The target was the NADP-dependent 3-hydroxy acid dehydrogenase YdfG from unclassified Muribaculaceae, possibly a single domain of it.

Target sequence: MNILIIGATSGIGHCLWKYYVAKDHNVIVTGRRKELLENMAKNFPEHTHAILCDISHTKLLDNALASIIHKYGQIDLAIVCAGIGELNPNLDVETELSTLSVNVMGWANAVASIYRVFERQKSGHLVTVTSVQPSAIAY

Starting nanobody, numbered sequentially along the chain: QVQLVESGGGLVQSGDSLRLSCTASGRTDLIDKMGWYRQAPGKRRELVADISRGGSTDYADSVKGRFTISRDNTKDTVYLQMNSLKPEDTAVYYCNAGTKELLFNYWGKGTQVTVSS

Structure prediction before any mutation:
Amino acid sequence: MNILIIGATSGIGHCLWKYYVAKDHNVIVTGRRKELLENMAKNFPEHTHAILCDISHTKLLDNALASIIHKYGQIDLAIVCAGIGELNPNLDVETELSTLSVNVMGWANAVASIYRVFERQKSGHLVTVTSVQPSAIAY
Amino acid sequence: QVQLVESGGGLVQSGDSLRLSCTASGRTDLIDKMGWYRQAPGKRRELVADISRGGSTDYADSVKGRFTISRDNTKDTVYLQMNSLKPEDTAVYYCNAGTKELLFNYWGKGTQVTVSS
Repeated sequence: MNILIIGATSGIGHCLWKYYVAKDHNVIVTGRRKELLENMAKNFPEHTHAILCDISHTKLLDNALASIIHKYGQIDLAIVCAGIGELNPNLDVETELSTLSVNVMGWANAVASIYRVFERQKSGHLVTVTSVQPSAIAY
Repeated sequence: QVQLVESGGGLVQSGDSLRLSCTASGRTDLIDKMGWYRQAPGKRRELVADISRGGSTDYADSVKGRFTISRDNTKDTVYLQMNSLKPEDTAVYYCNAGTKELLFNYWGKGTQVTVSS
């Protein structure tokens, strides 16, 4: 299969990347941190396909997806691992809301772009994986 | 689109030298890093050496001091000078090129290097 994992440099997405490359699937991983992506591709060079992309920018993501389709033919499975929040030990609500807003915008943009790809393909499975820690709110 | 063509493989004896070359064509303006990987029978493909457009190099520990990677950016060509070859260097050697947007994205067809004792 040709599998796209968004949010693959840490957490659940990283574990899923390892799982699928070990089964000889082609796994496309995206992110903004070039060094992390390079290390992943070096460890499993036959099956890891890294794309340096900020998913919050629709045009950049659409171009990246178009390049994937041109090279691999189609995307069979897309896994979106986004929206992971961390506890804020200082209880800074504005910081927590800003972090969640950026993750939600990136998540929404990724889902929309992938939906357009699957609509053209008339095939594909989209899976969202979220792990959200609620921000603490003092009443 | 980027295409990669390797040359220079062959059969040699232990202690001999070989020089591999790989030339990129197509959208070579997009290429950032070029390198060599190898795959022996029954093993996973592993990094041998890579080099950035700026000349920064990285080598596998097993080849340090014996292999030298170099790059001619005007010809979009990367070279691997392999000295003091050993039977364990026997593998198919693959050229790899990564673009700024698609890291380690393009592969050559590979060239066989066989080192007899």

All structures were modeled, and all binding outcomes were predicted from them rather than measured.

The first mutant put tyrosine in place of Leu102 and tryptophan in place of Leu103, both in the binder's CDR3. Its predicted affinity sank below that of the template, the starting nanobody. Tyr102 gained contacts with target Lys34, Glu38 and Leu52. However, Leu103 had rested against target Lys34, Leu37 and Ala50, whereas Trp103 lay on Ile51. The bulky rings seemed to have rearranged the loop, and neither was kept.

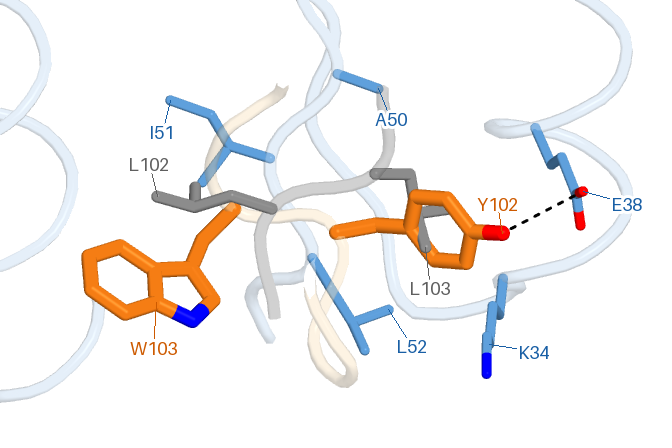
Tyr102 and Trp103 near target Lys34, Glu38 and Ile51, with the old binder overlaid on the new pose; old side chains are gray, new ones orange and target residues blue. The close-ups each come from a single predicted structure, whose polar contacts are dashed; the description keeps to bonds found in a majority of the models.

Methionine in place of Leu103, with aspartate in place of Asn105, presumably made the binder far inferior to the template. No reliable pose emerged. The mutations altered both the leucine's nonpolar packing and a CDR3 residue that had made a backbone hydrogen bond to target Lys71, and their effects could not be separated.

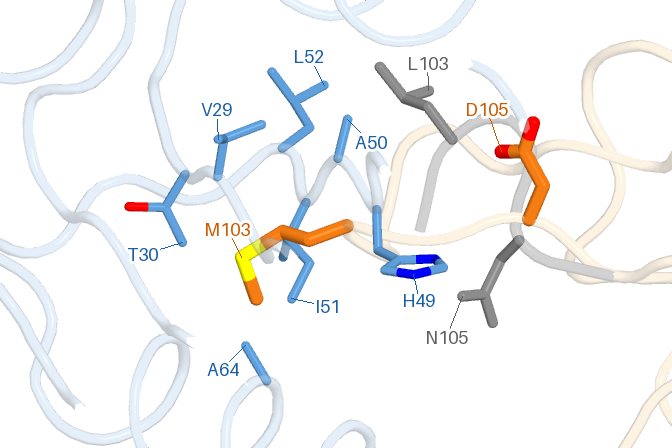
Met103 and Asp105 overlaid on the template's pose, with target His49, Ala50, Ile51 and Leu52.

The mutant with glutamate in place of Asp50, in CDR2, showed essentially unchanged predicted binding. Either acid formed a salt bridge with target Lys42, suggesting that the charge mattered more than side-chain length. The template kept Asp50.

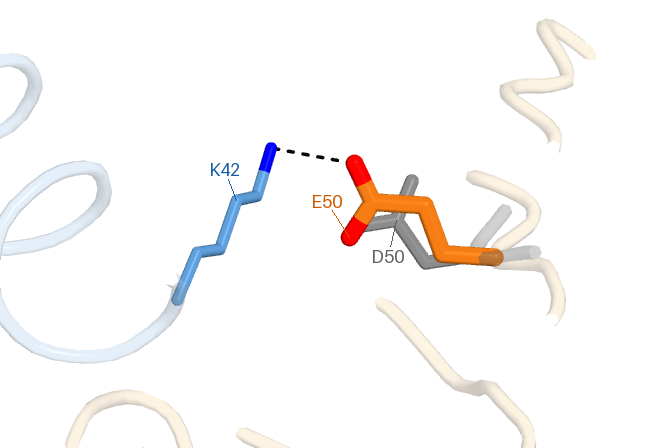
Glutamate in place of binder Asp50, beside target Lys42.

With aspartate in place of Lys100 and valine in place of Phe104, modeled engagement of the target intensified. Lys100 had only grazed target Leu52, and Phe104 had found no steady partner. Now Asp100 formed a salt bridge with target Lys34, while the compact valine settled against Ala41 on the same helix. Either could have helped, and both entered the template.

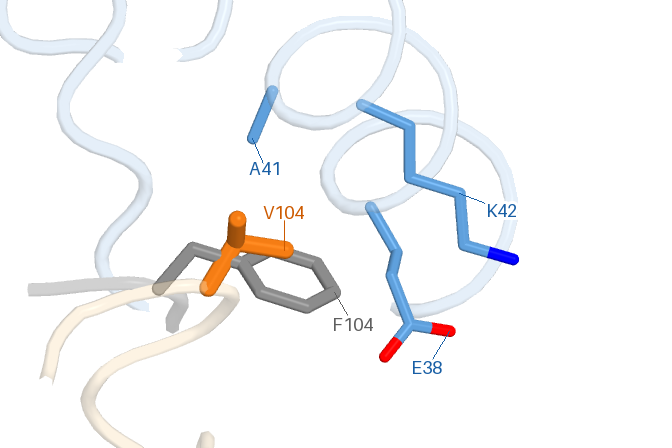
Valine in place of binder Phe104, with target Glu38, Ala41 and Lys42.

The next mutant carried leucine in place of Glu101 and arginine in place of Asn105; predicted affinity decreased sharply relative to the template. Leu101 lost the backbone hydrogen bond that Glu101 had made with target Leu52. Arg105 retained a backbone hydrogen bond to target Lys71, but binder Val104 left target Ala41. The loop appeared to have shifted, and both mutations were dropped.

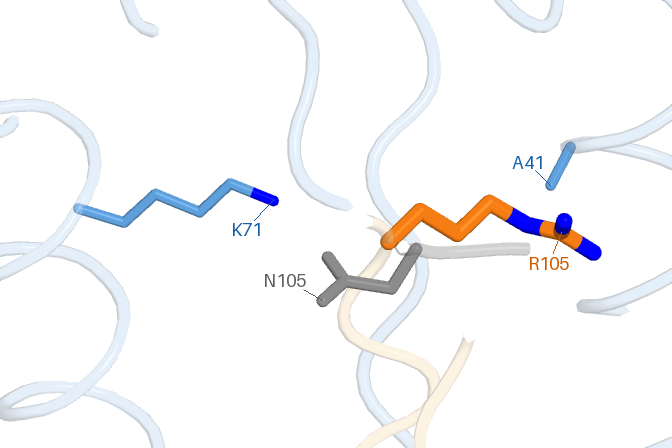
Arginine in place of binder Asn105, with target Ala41 and Lys71.

With lysine in place of Leu102, expected affinity fell far below the template's. The complex could not be modeled with confidence. Leu102 had lain against Ile51 on the target's strand, so placing a charge on that nonpolar surface was a plausible cause.

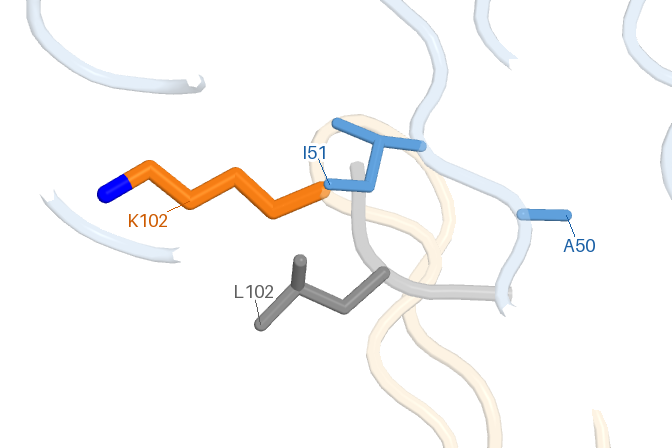
Lys102 overlaid on the template's pose, beside target Ala50 and Ile51.

Tyrosine in place of Lys33, in CDR1, together with methionine in place of Glu101, was predicted to make the binder much weaker than the template. No dependable pose was found. Lys33 had formed a salt bridge with target Glu38, which tyrosine could not reproduce, although the methionine might also have contributed.

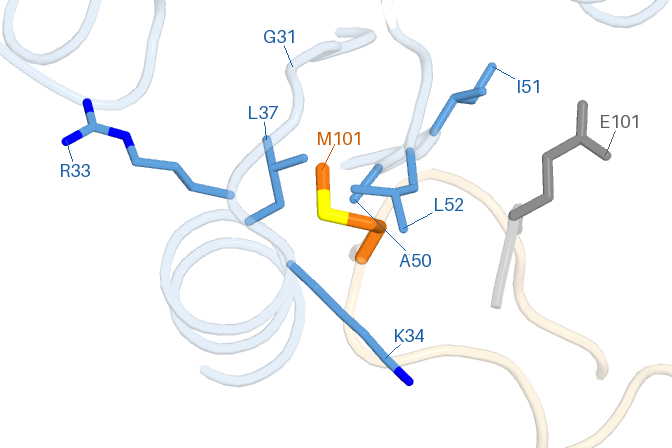
Met101 overlaid on the template's pose, with target Lys34, Leu37, Ile51 and Leu52.

A mutant combining tyrosine in place of Lys33 with glutamate in place of Leu103 showed greatly reduced predicted binding. Its placement on the target was uncertain. Leu103 had nestled among target Lys34, Leu37, Glu38 and Ala50, with a backbone hydrogen bond to Ala50. An acid there would face nonpolar groups and a like charge, perhaps compounding the loss of the binder's Lys33 salt bridge.

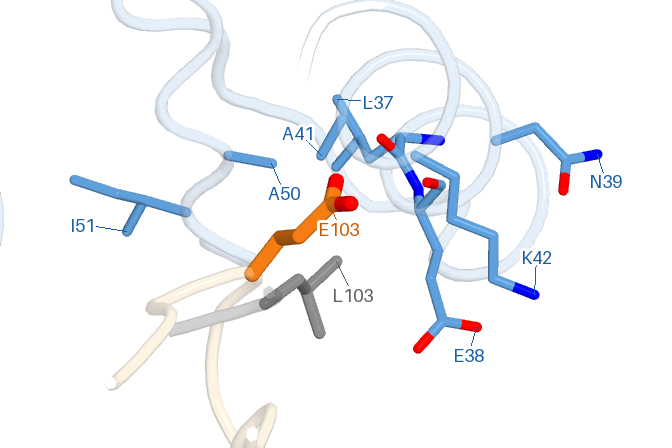
Glu103 overlaid on the template's pose, with target Leu37, Glu38 and Ala50.

With tryptophan in place of Asp100, computed engagement of the target waned. The salt bridge to target Lys34 disappeared, and the large ring merely brushed Leu52. This suggested that the aspartate was useful in this template and that bulk was no substitute.

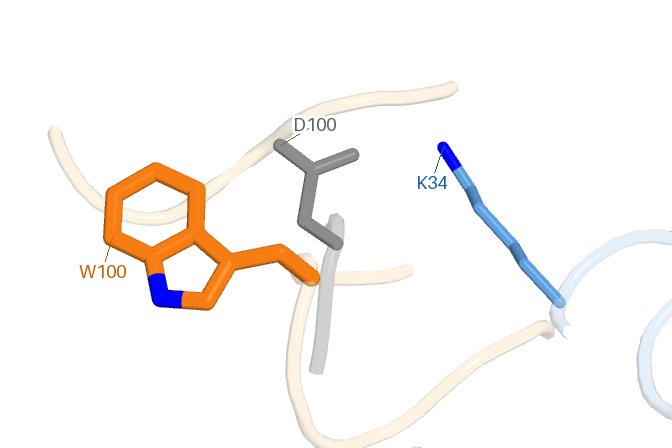
Tryptophan in place of binder Asp100, near target Lys34.

Arginine in place of Asn105 was then tried alone; predicted affinity decreased relative to the template. A backbone hydrogen bond to target Lys71 remained, but binder Glu101 lost its backbone bond to target Leu52. A long, positive side chain near a lysine may have unsettled the loop. Arginine could therefore explain part of the earlier decline with Leu101.

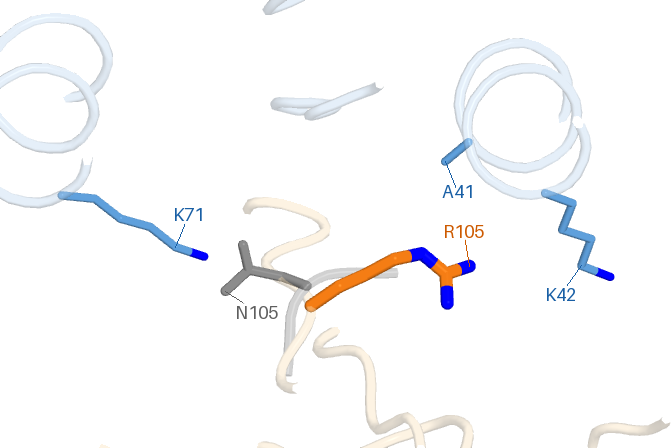
Arginine in place of binder Asn105, with target Ala41, Lys42 and Lys71.

With histidine in place of Leu103 and phenylalanine in place of Val104, predicted affinity dropped far below the template's. No trustworthy pose resulted. Rings had replaced the aliphatic side chains that fitted against target Leu37, Ala50 and Ala41. Since the starting nanobody had tolerated Phe104, the polar histidine was the likelier culprit, though it was not tested alone.

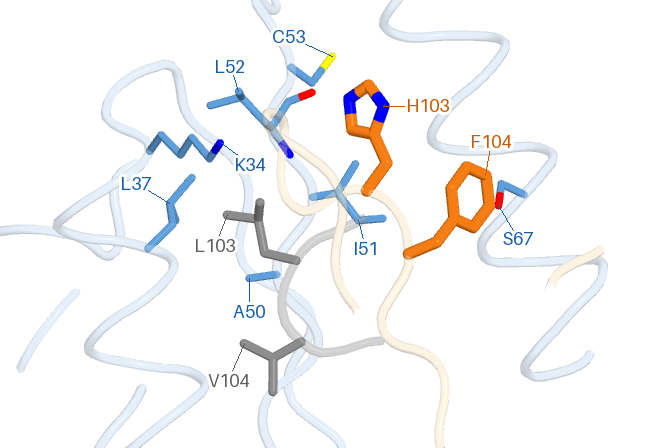
His103 and Phe104 overlaid on the template's pose, with target Lys34, Leu37, Ala50 and Ile51.

Lysine in place of Asp100, with tyrosine in place of Asn105, presumably made the binder superior to the template. The restored Lys100 gave up the salt bridge to target Lys34 and hardly reached Leu52. Where Asn105 had only hydrogen-bonded to target Lys71, Tyr105 lay against Ile68 and Lys71, hydrogen-bonded to the backbone of Ser67 and made a backbone bond to Lys71. This broader hold on the helix probably outweighed the lost salt bridge. Both mutations entered the template.

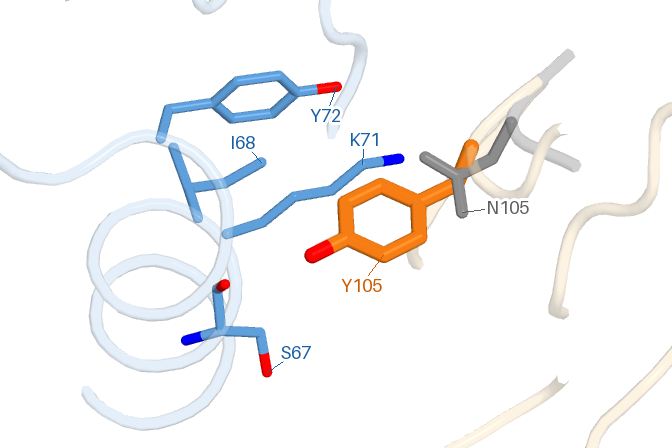
Tyrosine in place of binder Asn105, with target Ser67, Ile68, Lys71 and Tyr72.

The mutant with leucine in place of Glu101 alone showed improved predicted binding. Leu101 preserved the backbone hydrogen bond to target Leu52 and added nonpolar contact with Ile51 and Ala64, a surface better suited to leucine than to an acid. The same mutation had fared poorly alongside Arg105, so its value apparently depended on how the rest of the loop sat. It was carried into the template.

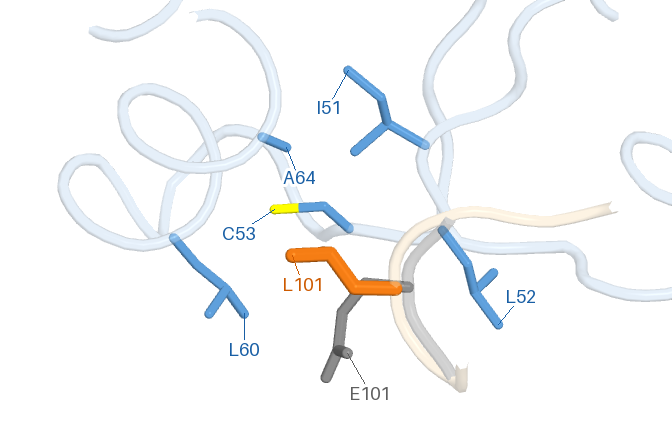
Leucine in place of binder Glu101, with target Ile51, Leu52, Leu60 and Ala64.

With glutamate in place of Asp32, in CDR1, and aspartate in place of Tyr106, in CDR3, modeled engagement of the target weakened. Asp106 formed a salt bridge with target Lys71, which Tyr106 had scarcely met, but Glu32 lost the bridge that Asp32 had made with target Lys34. The exchange seemed unfavorable, although neither mutation was isolated. The template stood.

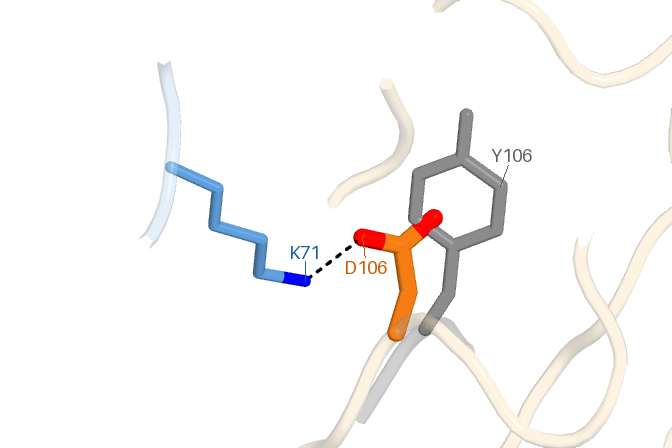
Aspartate in place of binder Tyr106, beside target Lys71.

Another mutant carried valine in place of Thr99 and serine in place of Leu101, both in CDR3; predicted affinity decreased steeply relative to the template. The modeled pose was unreliable. Thr99 had made no lasting target contact, while a small, polar serine could hardly cover target Ile51 and Ala64 as leucine had. An effect of valine on the loop's shape also remained possible.

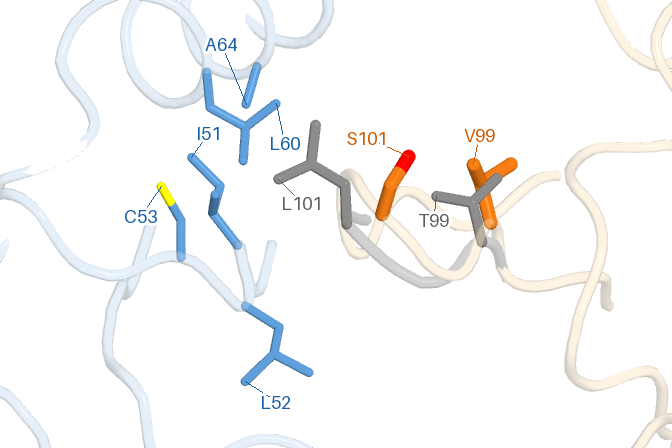
Val99 and Ser101 overlaid on the template's pose, with target Ile51, Leu52 and Ala64.

With isoleucine in place of Val104 and threonine in place of Tyr105, expected affinity sank far below the template's. Ile104 still met target Ala41 and also reached Lys42. Thr105 touched target Lys71 but lost the hydrogen bonds to Ser67 and Lys71. Losing the tyrosine's reach seemed the likelier cause, though crowding by isoleucine was not excluded.

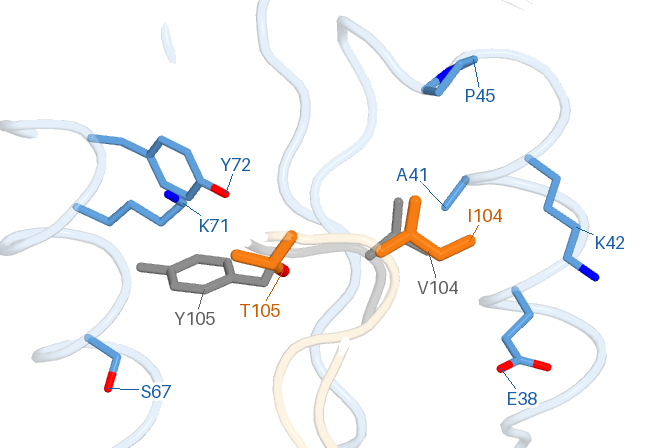
Ile104 and Thr105, with target Ala41, Lys42, Ser67 and Lys71.

Glutamate in place of Lys33, with tyrosine in place of Leu102, was predicted to leave the binder far inferior to the template. No convincing pose was obtained. Glu33 would bring a like charge toward target Glu38, formerly a salt-bridge partner. Leu102 by now sat against target Ala64 and Ile68, where tyrosine might have been too large. Either could have accounted for the decline.

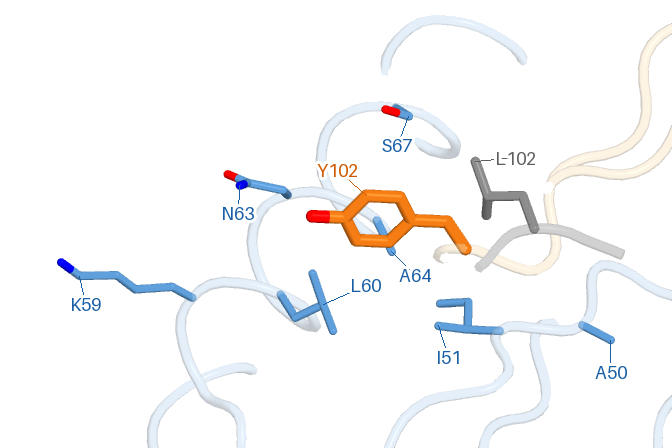
Tyr102 overlaid on the template's pose, with target Ile51, Leu60, Ala64 and Ser67.

The best design carried leucine in place of Glu101, valine in place of Phe104 and tyrosine in place of Asn105, with position 100 back at lysine. It had a confidently modeled interface and was predicted to bind far better than the starting nanobody.

Final sequence: QVQLVESGGGLVQSGDSLRLSCTASGRTDLIDKMGWYRQAPGKRRELVADISRGGSTDYADSVKGRFTISRDNTKDTVYLQMNSLKPEDTAVYYCNAGTKLLLVYYWGKGTQVTVSS

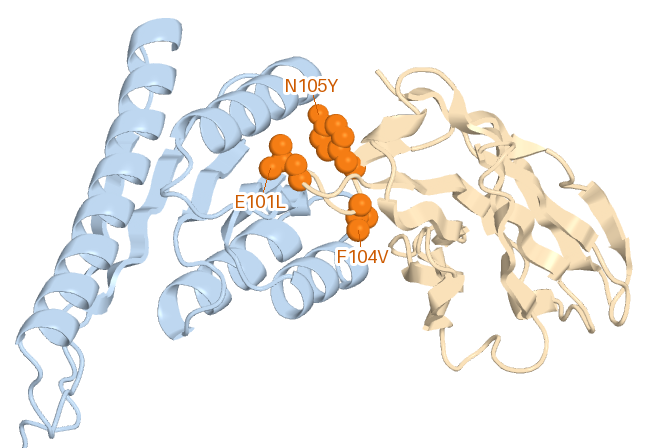
The final complex, with the target pale blue, the binder pale orange and the side chains that differ from the start as orange spheres.

Overall, the predictions favored a nonpolar CDR3 stretch spanning the target's strand and neighboring helices. Leu101 covered target Ile51 and Ala64, Leu102 met Ala64 and Ile68, and Leu103 fitted among Leu37, Glu38, Ala50 and Leu52. Backbone hydrogen bonds tied binder positions 101 and 103 to that strand. A compact valine at 104 suited target Ala41, and tyrosine at 105 offered both a ring and hydrogen bonding along the helix bearing Ser67 and Lys71.

Around this core, the favored design matched the target's charges: Asp32 faced target Lys34, Lys33 faced target Glu38, and Asp58 and an acid at 50 faced target Lys42. In the binder's framework, Tyr37, Arg45 and Trp107 rested on target Pro45, and Arg44 paired with target Asp24.

The predictions disfavored lysine at binder position 102, arginine at 105 and tryptophan in place of an aspartate at 100. Every mutant that replaced Lys33 or Leu103, put tyrosine at 102, or shrank Leu101 or Tyr105 also fared worse, although each carried a second mutation. The models favored keeping the leucine-rich core and its surrounding charge pairs over adding bulk or an isolated salt bridge.